# A minibinder against a cyanobacterial CARDB domain

The target is a CARDB domain-containing protein from Cyanophyceae, and the sequence used here may represent just one domain of it. The site is a surface of β-strands and adjoining loops, with contributions from a short helix and the end of the chain.

Target sequence: MLLSTFELLVKPQLPPGLPNVPPEFENLSRTVIQGYFLTLANTINSDVLVSLVFTAVTPELDLDKTITFLDTGGDNIIGDLSPFNPNKKRFTIPINANDTVLFILQPDIIRNNGELINEKNFEVRGYVEIFVSALSNLPEVTLLVTPEHRGTFFKDLTANPPQLDQIAYSLPTATGSSLFKLESSPL

Starting minibinder, 94 residues: GIVKKKIYRLNDVVITLELDDKGVTTIVIKVGSFNELRMKYSEAQRGLAIIKSRAIINEAEEELQARRKTKKERENLRFIRDFFKELLKNLLKS

Predicted starting complex, target first:
């Protein structure tokens, strides 16, 4: 089932080297770090396994440059998407009965001494699908799902103190509602 | 009543396989206190059990490709995958 779009960024708001940019406009350009944040509430009285599939084509989602977190009470379990084809990557989320988790997919900004922060040319965008995992034997799963982007903007991280701005905004779901009813083939 | 019961354990994974006197197989998988995976089938549902077993194996193999899984998570996934590989082999024997 289609869920939402997603977009991950570590790049300037104004691309470098654009022709005819007035010099004063360069002062408006900050670097954005943006991640995809998904709240998933399992509303049924059974534990569930839910799979997310991320599709990105141009460019493809580079697993070396991304990281996942799963948070169910502040524990922030680090993970990664499963690499099964160039365009589609998977993550399976365990959610206890009646419980709520936060899933995060974001740029791996600390990798290789801040490679993404230094290069400022990382972007990927695509769409997300959600379904019941084959490892779960439930005929129907009912979830409340809230997709968000959250980002940090900066001009110069070496400043003392660095000036940081932050934004969080929710994304429309493919259904227009946070309510997702997922079906699987039970045995 | 239950005519056969087997229990398989690795780490915090418990797989219980039961066969009743009507030929119905029930498989229950727990991981710690989380997630009761159940598969229940009669002889008439053998084809569906084959399809489900293949789906479980394929998904476990995809999940094993994730680079940041812990050693325990990998062991648990392999244990579950290997159980269903053996089950699939037995389901295909008739």
């Amino acid at each position: 089932m289609l869920l939402s779009t997603f977009e991950l960024l570590v790049k300037p708001q104004l691309p470098p080297g654009l022709p005819n940019v007035p010099p004063e406009f360069e002062n408006l350009s900050r670097t954005v770090i943006q991640g995809y944040f998904l709240t998933l509430a399992n509303t049924i009285n059974s534990d569930v396994l839910v799979s997310l599939v991320f599709t990105a084509v141009t460019p493809e989602l580079d697993l070396d440059k991304t990281i996942t977190f799963l948070d169910t009470g502040g524990d922030n379990i680090i993970g990664d998407l499963s690499p099964f084809n160039p365009n589609k990557k998977r993550f399976t989320i365990p959610i206890n009965a009646n419980d709520t988790v936060l899933f995060i997919l974001q740029p791996d900004i600390i990798r290789n001494n801040g490679e993404l922060i230094n290069e400022k040319n990382f972007e990927v965008r695509g769409y997300v699908e959600i379904f019941v995992s084959a490892l779960s034997n439930l005929p129907e799963v009912t979830l409340l799902v809230t997709p968000e982007h959250r980002g940090t903007f900066f001009k110069d991280l070496t400043a003392n103190p660095p000036q940081l701005d932050q934004i969080a905004y929710s994304l429309p779901t493919a259904t227009g509602s946070s309510l997702f009813k997922l079906e699987s083939s039970p045995l | 009543g239950i005519v056969k019961k087997k229990i398989y354990r690795l780490n915090d994974v418990v797989i219980t396989l039961e066969l009743d006197d009507k030929g119905v197989t029930t498989i229950v998988i727990k991981v710690g206190s989380f997630n009761e995976l159940r598969m229940k089938y009669s002889e008439a549902q053998r084809g569906l059990a084959i399809i489900k077993s293949r789906a479980i194996i394929n998904e476990a193999e995809e999940e094993l490709q994730a680079r940041r899984k812990t050693k325990k998570e990998r062991e648990n996934l392999r244990f579950i995958r290997d159980f269903f590989k053996e089950l699939l082999k037995n389901l295909l024997k008739s």

All structures and binding effects here are computed predictions, not experimental measurements.

The binder presents its fourth strand, its first helix and the loop after that helix. On the strand, Phe34 lies against target Asp47, Leu49 and Pro94 through Asn96. The helix follows target Ser133 through Ser136 and offers Glu59 and Glu62 to target Arg90. In the loop, Arg67 and Arg68 reach an acidic region around target Asp80. Each trial modifies the best design so far, called the template, and is compared with it.

## The strand and the loop after the helix

Trial 1, p.Phe34Asn + p.Leu37Ile, is far inferior to the starting design by the score. In the template, binder Phe34 covers the target patch around Leu49 and Pro94, while binder Leu37 rests on target Leu135, Ser136 and Asn137. The variant cannot be placed reliably. Exchanging a broad aromatic ring for a small amide is a plausible cause, but the two replacements are not separated.

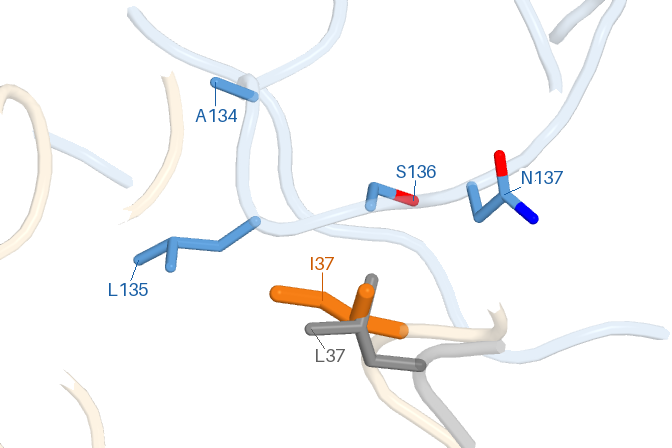
Binder p.Leu37Ile, overlaid on the earlier pose near target Ala134 through Asn137, with the old side chain gray, the new one orange and target residues blue. Only one of the repeated predictions is pictured each time, with dashes for its possible hydrogen bonds; the description keeps to bonds found in a majority of the models.

Trial 2 makes p.Ala66Ser, and predicted affinity is much lower. Binder Ala66 only grazes target Asp80 through Pro83, yet adding a hydroxyl leaves no dependable model of the complex. Those light contacts do not explain so large an effect.

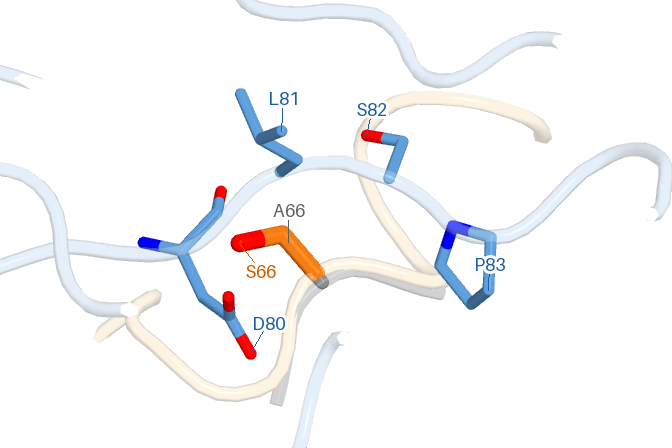
Binder p.Ala66Ser, superposed on the earlier pose beside target Asp80 through Pro83.

In trial 3, p.Glu59Ala + p.Arg67Leu + p.Arg68Gly underperforms badly in silico. Binder Glu59 normally pairs with target Arg90 and hydrogen-bonds to target Ser133 and the Ala134 backbone. The binder's arginines bond to target backbone and, between them, pair with target Asp64, Asp80 and Asp108. Removing all these charged groups probably explains why no convincing complex emerges, although their individual shares are unknown.

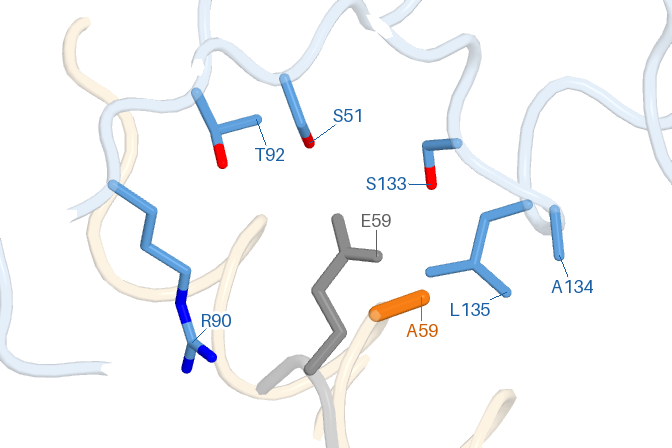
Binder p.Glu59Ala with target Arg90, Ser133 and Ala134.

Trial 4, p.Glu36Leu + p.Ala66Thr, outperforms the starting design in silico and becomes the template. Binder Glu36 has no consistent partner, whereas leucine brushes target Leu49, Leu135 and Ser136. Binder Thr66 gains a hydrogen bond to target Ser82. Elsewhere, binder Asn35 adds a hydrogen bond to target Asp47, and binder Tyr41 replaces Lys52 against target Leu187. Either replacement could be responsible; given the serine result, a hydroxyl at position 66 seems insufficient by itself.

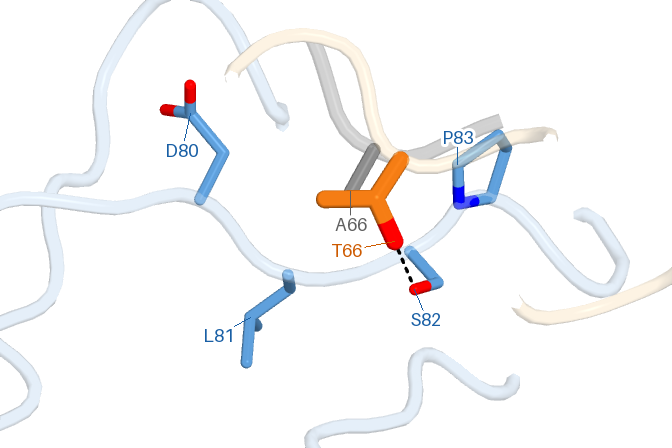
Binder p.Ala66Thr with target Asp80, Leu81, Ser82 and Pro83.

With p.Arg68Leu, trial 5 is essentially level by the score, so the template stays. In this template, binder Arg68 lies on target Gly79 and Asp80 without a salt bridge, close to the like charge of target Arg111. Leucine keeps the same packing, which suggests that the positive charge brings little net benefit here.

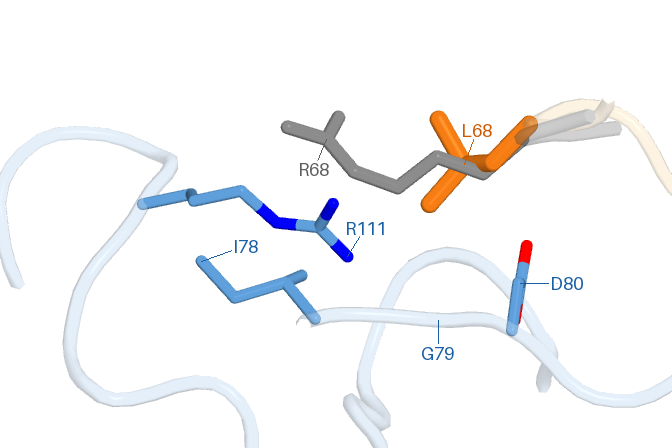
Binder p.Arg68Leu among target Ile78, Gly79, Asp80 and Arg111.

## The helix and the target surface around Ala134 and Arg90

Trial 6 combines p.Leu37Ile + p.Ala55Tyr and has lower predicted affinity. Binder residue 37 shifts from target Asn137 to Leu135, while Tyr55, despite its size, only skims target Ala134, as alanine does. Binder Lys52 loses its hydrogen bonds to the backbone of target Ala134 and Ser136, and binder Tyr41 leaves target Leu187. These losses may outweigh new packing against target Val48 and Arg111.

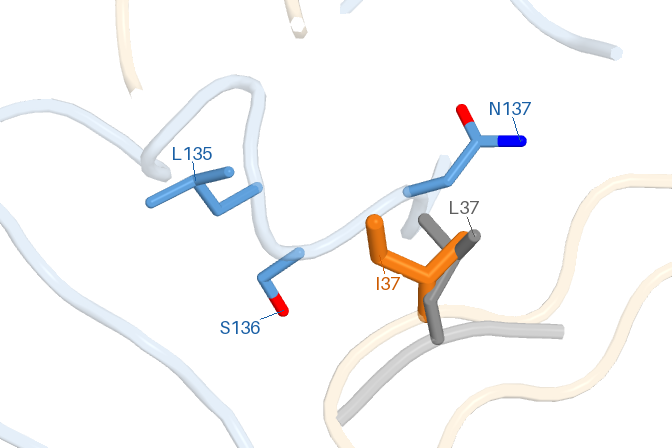
Binder p.Leu37Ile beside target Leu135, Ser136 and Asn137.

Trial 7, p.Glu59Trp, is markedly inferior by the score. Binder Glu59 forms a salt bridge with target Arg90, hydrogen-bonds to Ser133 and sits against Ala134; the tryptophan variant has no trustworthy placement. A bulky, neutral indole cannot reproduce the carboxylate's interactions and may also crowd the site. Here the loss belongs to position 59 alone.

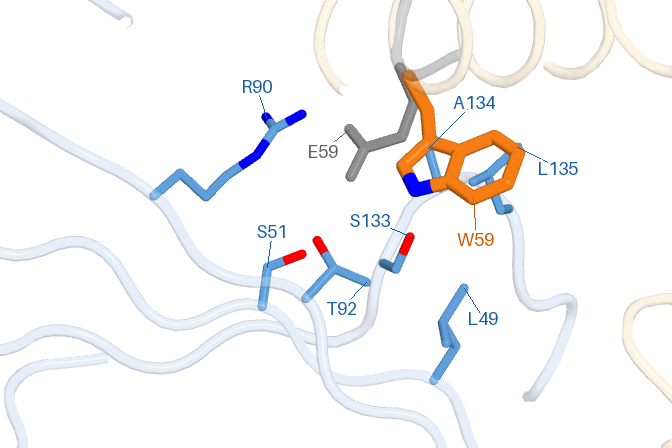
Binder p.Glu59Trp, laid onto the earlier pose near target Arg90, Ser133 and Ala134.

For p.Gln45Val + p.Glu59Met + p.Glu62Asn, trial 8, predicted affinity is far lower. In the template, binder Gln45 touches target Leu187, and both glutamates pair with target Arg90. The variant's binding mode is unresolved. Neither methionine nor asparagine offers a negative charge, so lost pairing with that arginine is a reasonable inference.

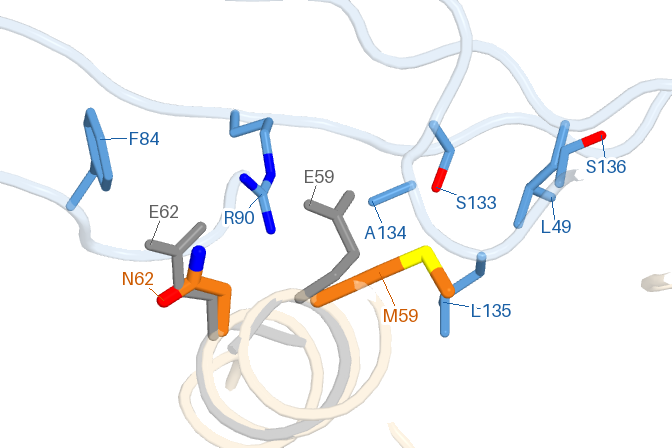
Binder p.Glu59Met + p.Glu62Asn, overlaid on the earlier pose with target Phe84, Arg90 and Ser133.

Trial 9 introduces p.Lys52Met + p.Ala55Leu + p.Glu63Thr and strongly underperforms in silico, without a credible bound arrangement. Methionine cannot donate the hydrogen bonds that binder Lys52 gives to the backbone of target Ala134 and Ser136. Threonine lacks the reach and charge with which binder Glu63 engages target Arg90 and Thr92. Leucine adds bulk near target Ala134. Any of these could contribute.

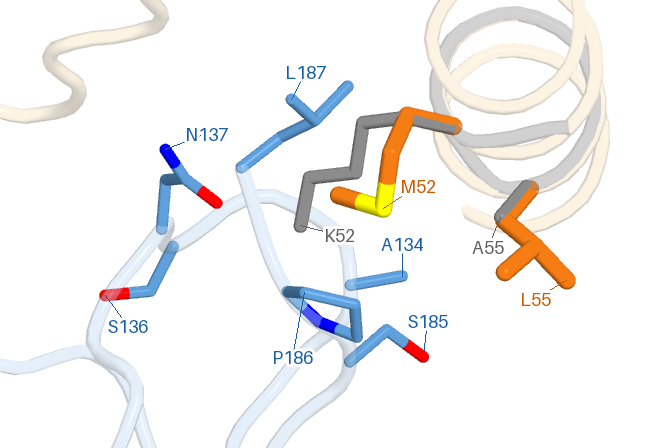
Binder p.Lys52Met + p.Ala55Leu, placed on the earlier pose near target Ala134, Ser136 and Leu187.

## The strand and its surroundings, from target Leu49 to Leu187

Trial 10, p.Leu36Met + p.Glu62Gln, is superior by the score, and both replacements carry forward. Binder Met36 settles onto target Leu49, which leucine only brushes, and binder Phe34 gains contact with target Val48 and Leu49. Binder Gln62 still lies against target Arg90 but gives up the salt bridge and the contact with target Phe84. The flexible, unbranched methionine may fit the nonpolar patch better; in any case, this design tolerates a neutral residue 62.

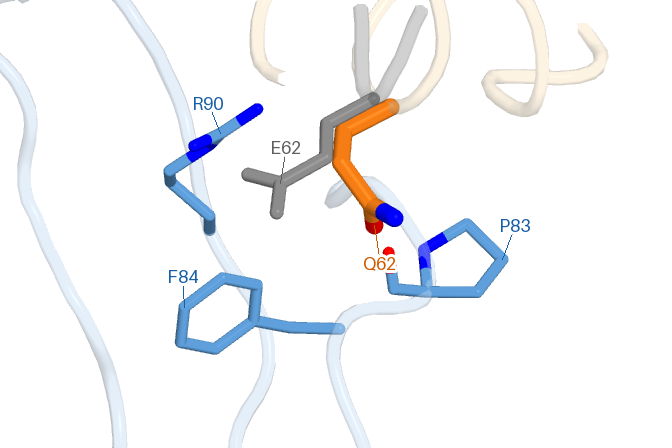
Binder p.Glu62Gln with target Pro83, Phe84 and Arg90.

The single replacement p.Tyr41Ser in trial 11 sharply lowers predicted affinity. Binder Tyr41 rests against target Leu187, and with serine no reliable complex is found. Serine offers a leucine little nonpolar surface. The ring might also support the binder's own fold, though the interface contacts cannot establish that.

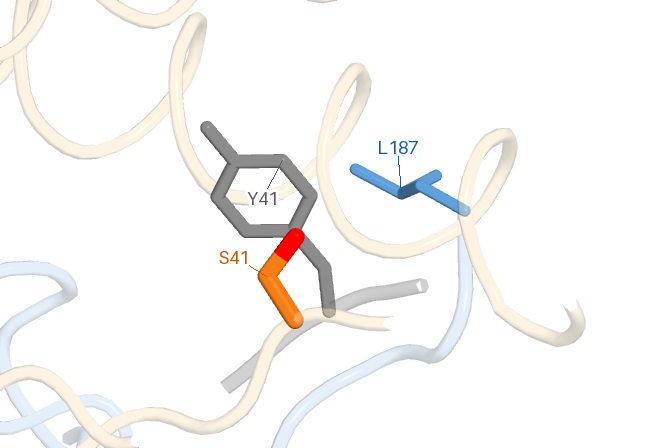
Binder p.Tyr41Ser beside target Leu187.

Trial 12 makes p.Met36Glu and is far inferior by the score. A carboxylate replaces the methionine lying on target Leu49, and the binder's position becomes uncertain. Charge is plausibly a poor match for that leucine. However, the starting design docks with Glu36, alongside Glu62 and Ala66, so the size of the penalty probably depends on the rest of the binder.

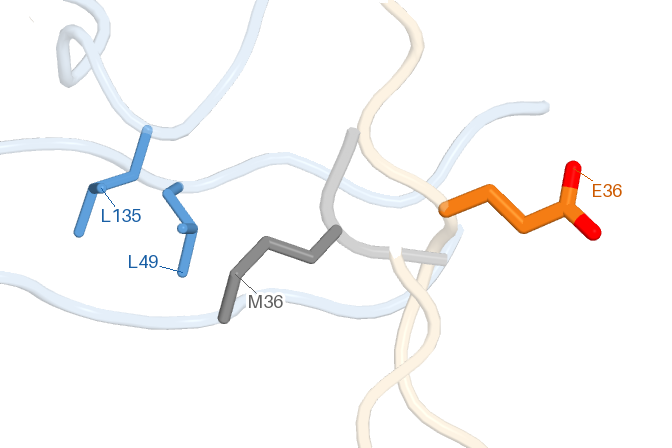
Binder p.Met36Glu, superposed on the earlier pose near target Leu49 and Leu135.

In trial 13, p.Phe34Asn + p.Asn35Lys + p.Glu63Thr underperforms by a wide margin in silico and yields no well-defined complex. It removes the ring covering the target's Leu49 and Pro94 patch, the amide bonded to target Asp47, and the carboxylate engaging target Arg90 and Thr92. Lysine could in principle pair with that aspartate, but any such benefit does not rescue this combination.

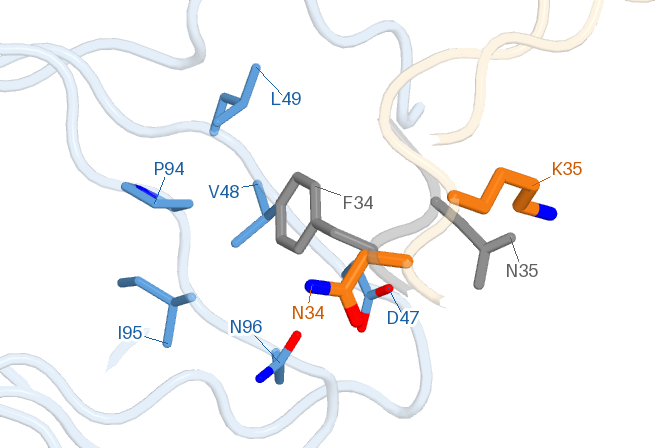
Binder p.Phe34Asn + p.Asn35Lys, overlaid on the earlier pose with target Asp47, Leu49 and Pro94.

Trial 14, p.Phe34Pro + p.Met36Gly + p.Leu48Pro, gives much lower predicted affinity and no secure placement. The binder loses the Phe34 and Met36 side chains around target Leu49, and Leu48 against target Pro186 and Leu187. Proline can disrupt both strands and helices, and glycine adds flexibility, so the fold itself may suffer too.

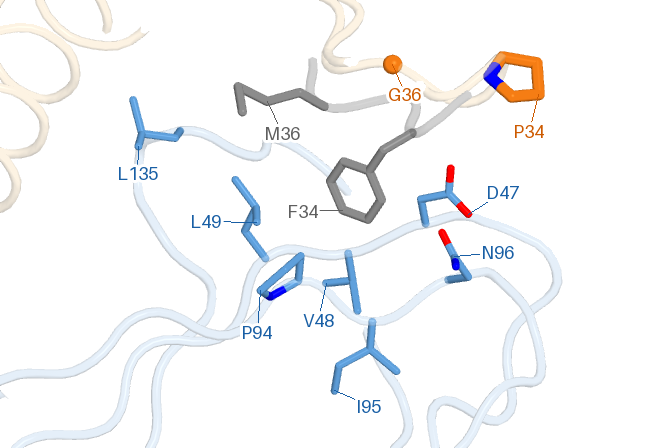
Binder p.Phe34Pro + p.Met36Gly, laid onto the earlier pose near target Leu49, Pro94 and Leu135.

## Along the helix and into the loop

With p.Ala60Leu, trial 15 outperforms the template in silico and replaces it. Binder Ala60 makes no lasting contact, whereas leucine reaches target Leu135. Nearby, binder Ile56 gains target Ala134, and binder Gln62 shifts its packing from target Arg90 to Phe84. Binder Glu59 loses contact with target Leu135, and binder Glu63 its salt bridge to target Arg90. The added hydrophobic packing appears to more than compensate.

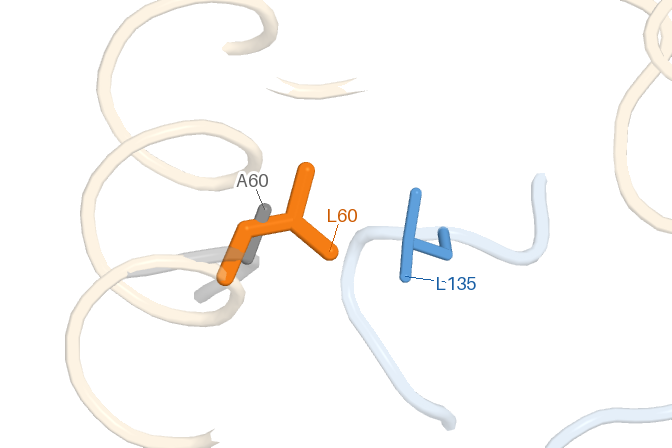
Binder p.Ala60Leu next to target Leu135.

Trial 16, p.Leu48Lys + p.Gln62Glu + p.Arg68Tyr, has higher predicted affinity and becomes the template. Binder Lys48 keeps contact with target Leu187, presumably through its methylene chain. Binder Glu62 recovers the salt bridge to target Arg90 and lies on Pro83 and Phe84. Binder Tyr68 gives up arginine's polar bonds to target Asp80 but extends its packing to target Ile78. Elsewhere, binder Met39 and Lys52 gain target Leu187, while hydrogen bonds to target Thr92 and Ser82 disappear. No single replacement can take the credit.

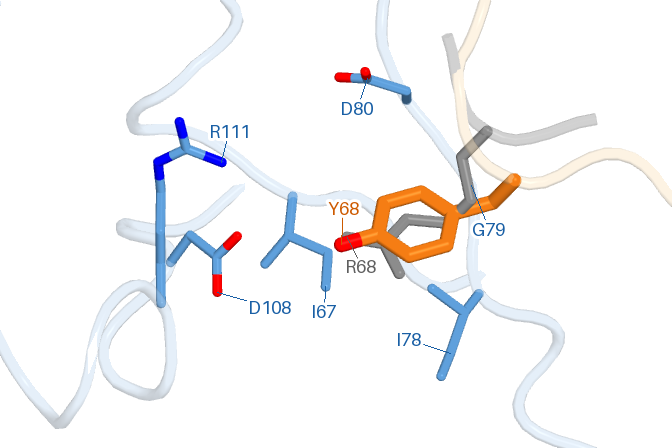
Binder p.Arg68Tyr with target Ile67, Ile78, Gly79 and Asp80.

Trial 17 makes p.Lys40Gly + p.Glu59Arg and is greatly inferior by the score. Binder Lys40 only grazes target Asn137 and Leu187, whereas binder Glu59 bonds to target Arg90, Ser133 and Ala134. The variant cannot be docked with confidence. Reversing the charge beside the target arginine is the likelier cause, although glycine could also weaken the binder's strand.

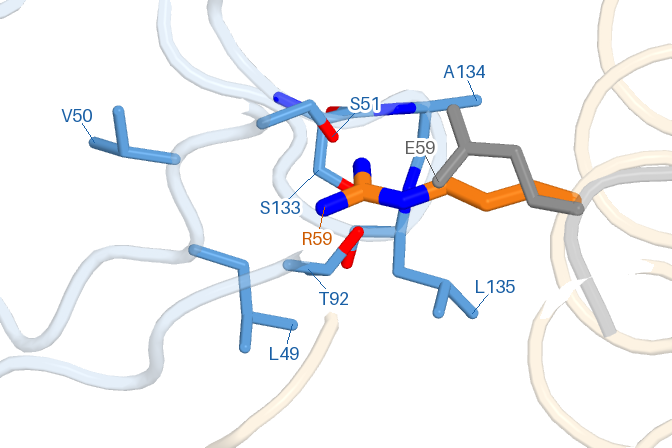
Binder p.Glu59Arg, overlaid on the earlier pose near target Thr92, Ser133 and Ala134.

## The whole interface

The best design is the template from trial 16, far superior to the start by the score and with a confidently predicted interface. Its net changes are p.Glu36Met + p.Leu48Lys + p.Ala60Leu + p.Ala66Thr + p.Arg68Tyr, with position 62 back at glutamate.

Final sequence: GIVKKKIYRLNDVVITLELDDKGVTTIVIKVGSFNMLRMKYSEAQRGKAIIKSRAIINELEEELQTRYKTKKERENLRFIRDFFKELLKNLLKS

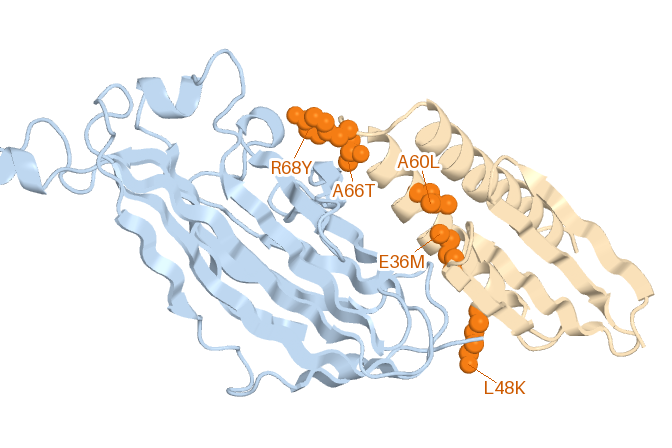
The final complex, with the target pale blue, the binder pale orange and side chains that differ from the start as orange spheres.

The predictions favor a binder that combines an acidic anchor with hydrophobic packing. The anchor is binder Glu59, facing target Arg90, Ser133 and the Ala134 backbone; every variant that replaces it fares far worse. The packing comes from binder Phe34, Met36 and Leu60 over target Pro94, Leu49 and Leu135, and from binder Tyr41 against target Leu187. Single replacements support the choices at 36, 41, 59 and 60, while the case for an aromatic residue 34 rests on combined changes.

Around this core, the favored designs keep binder Asn35 bonded to target Asp47, binder Lys52 donating to the target backbone at Ala134, and binder Arg67 by the target's acidic region, though none is tested alone. Binder position 62 accepts glutamate or glutamine, and 68 accepts arginine, leucine or tyrosine, all able to lie on target Gly79 and Asp80. The predictions disfavor serine at binder positions 41 and 66, glutamate at 36, and combinations that strip polar partners from target Arg90 or put proline and glycine into the binder's contacting strand and helix.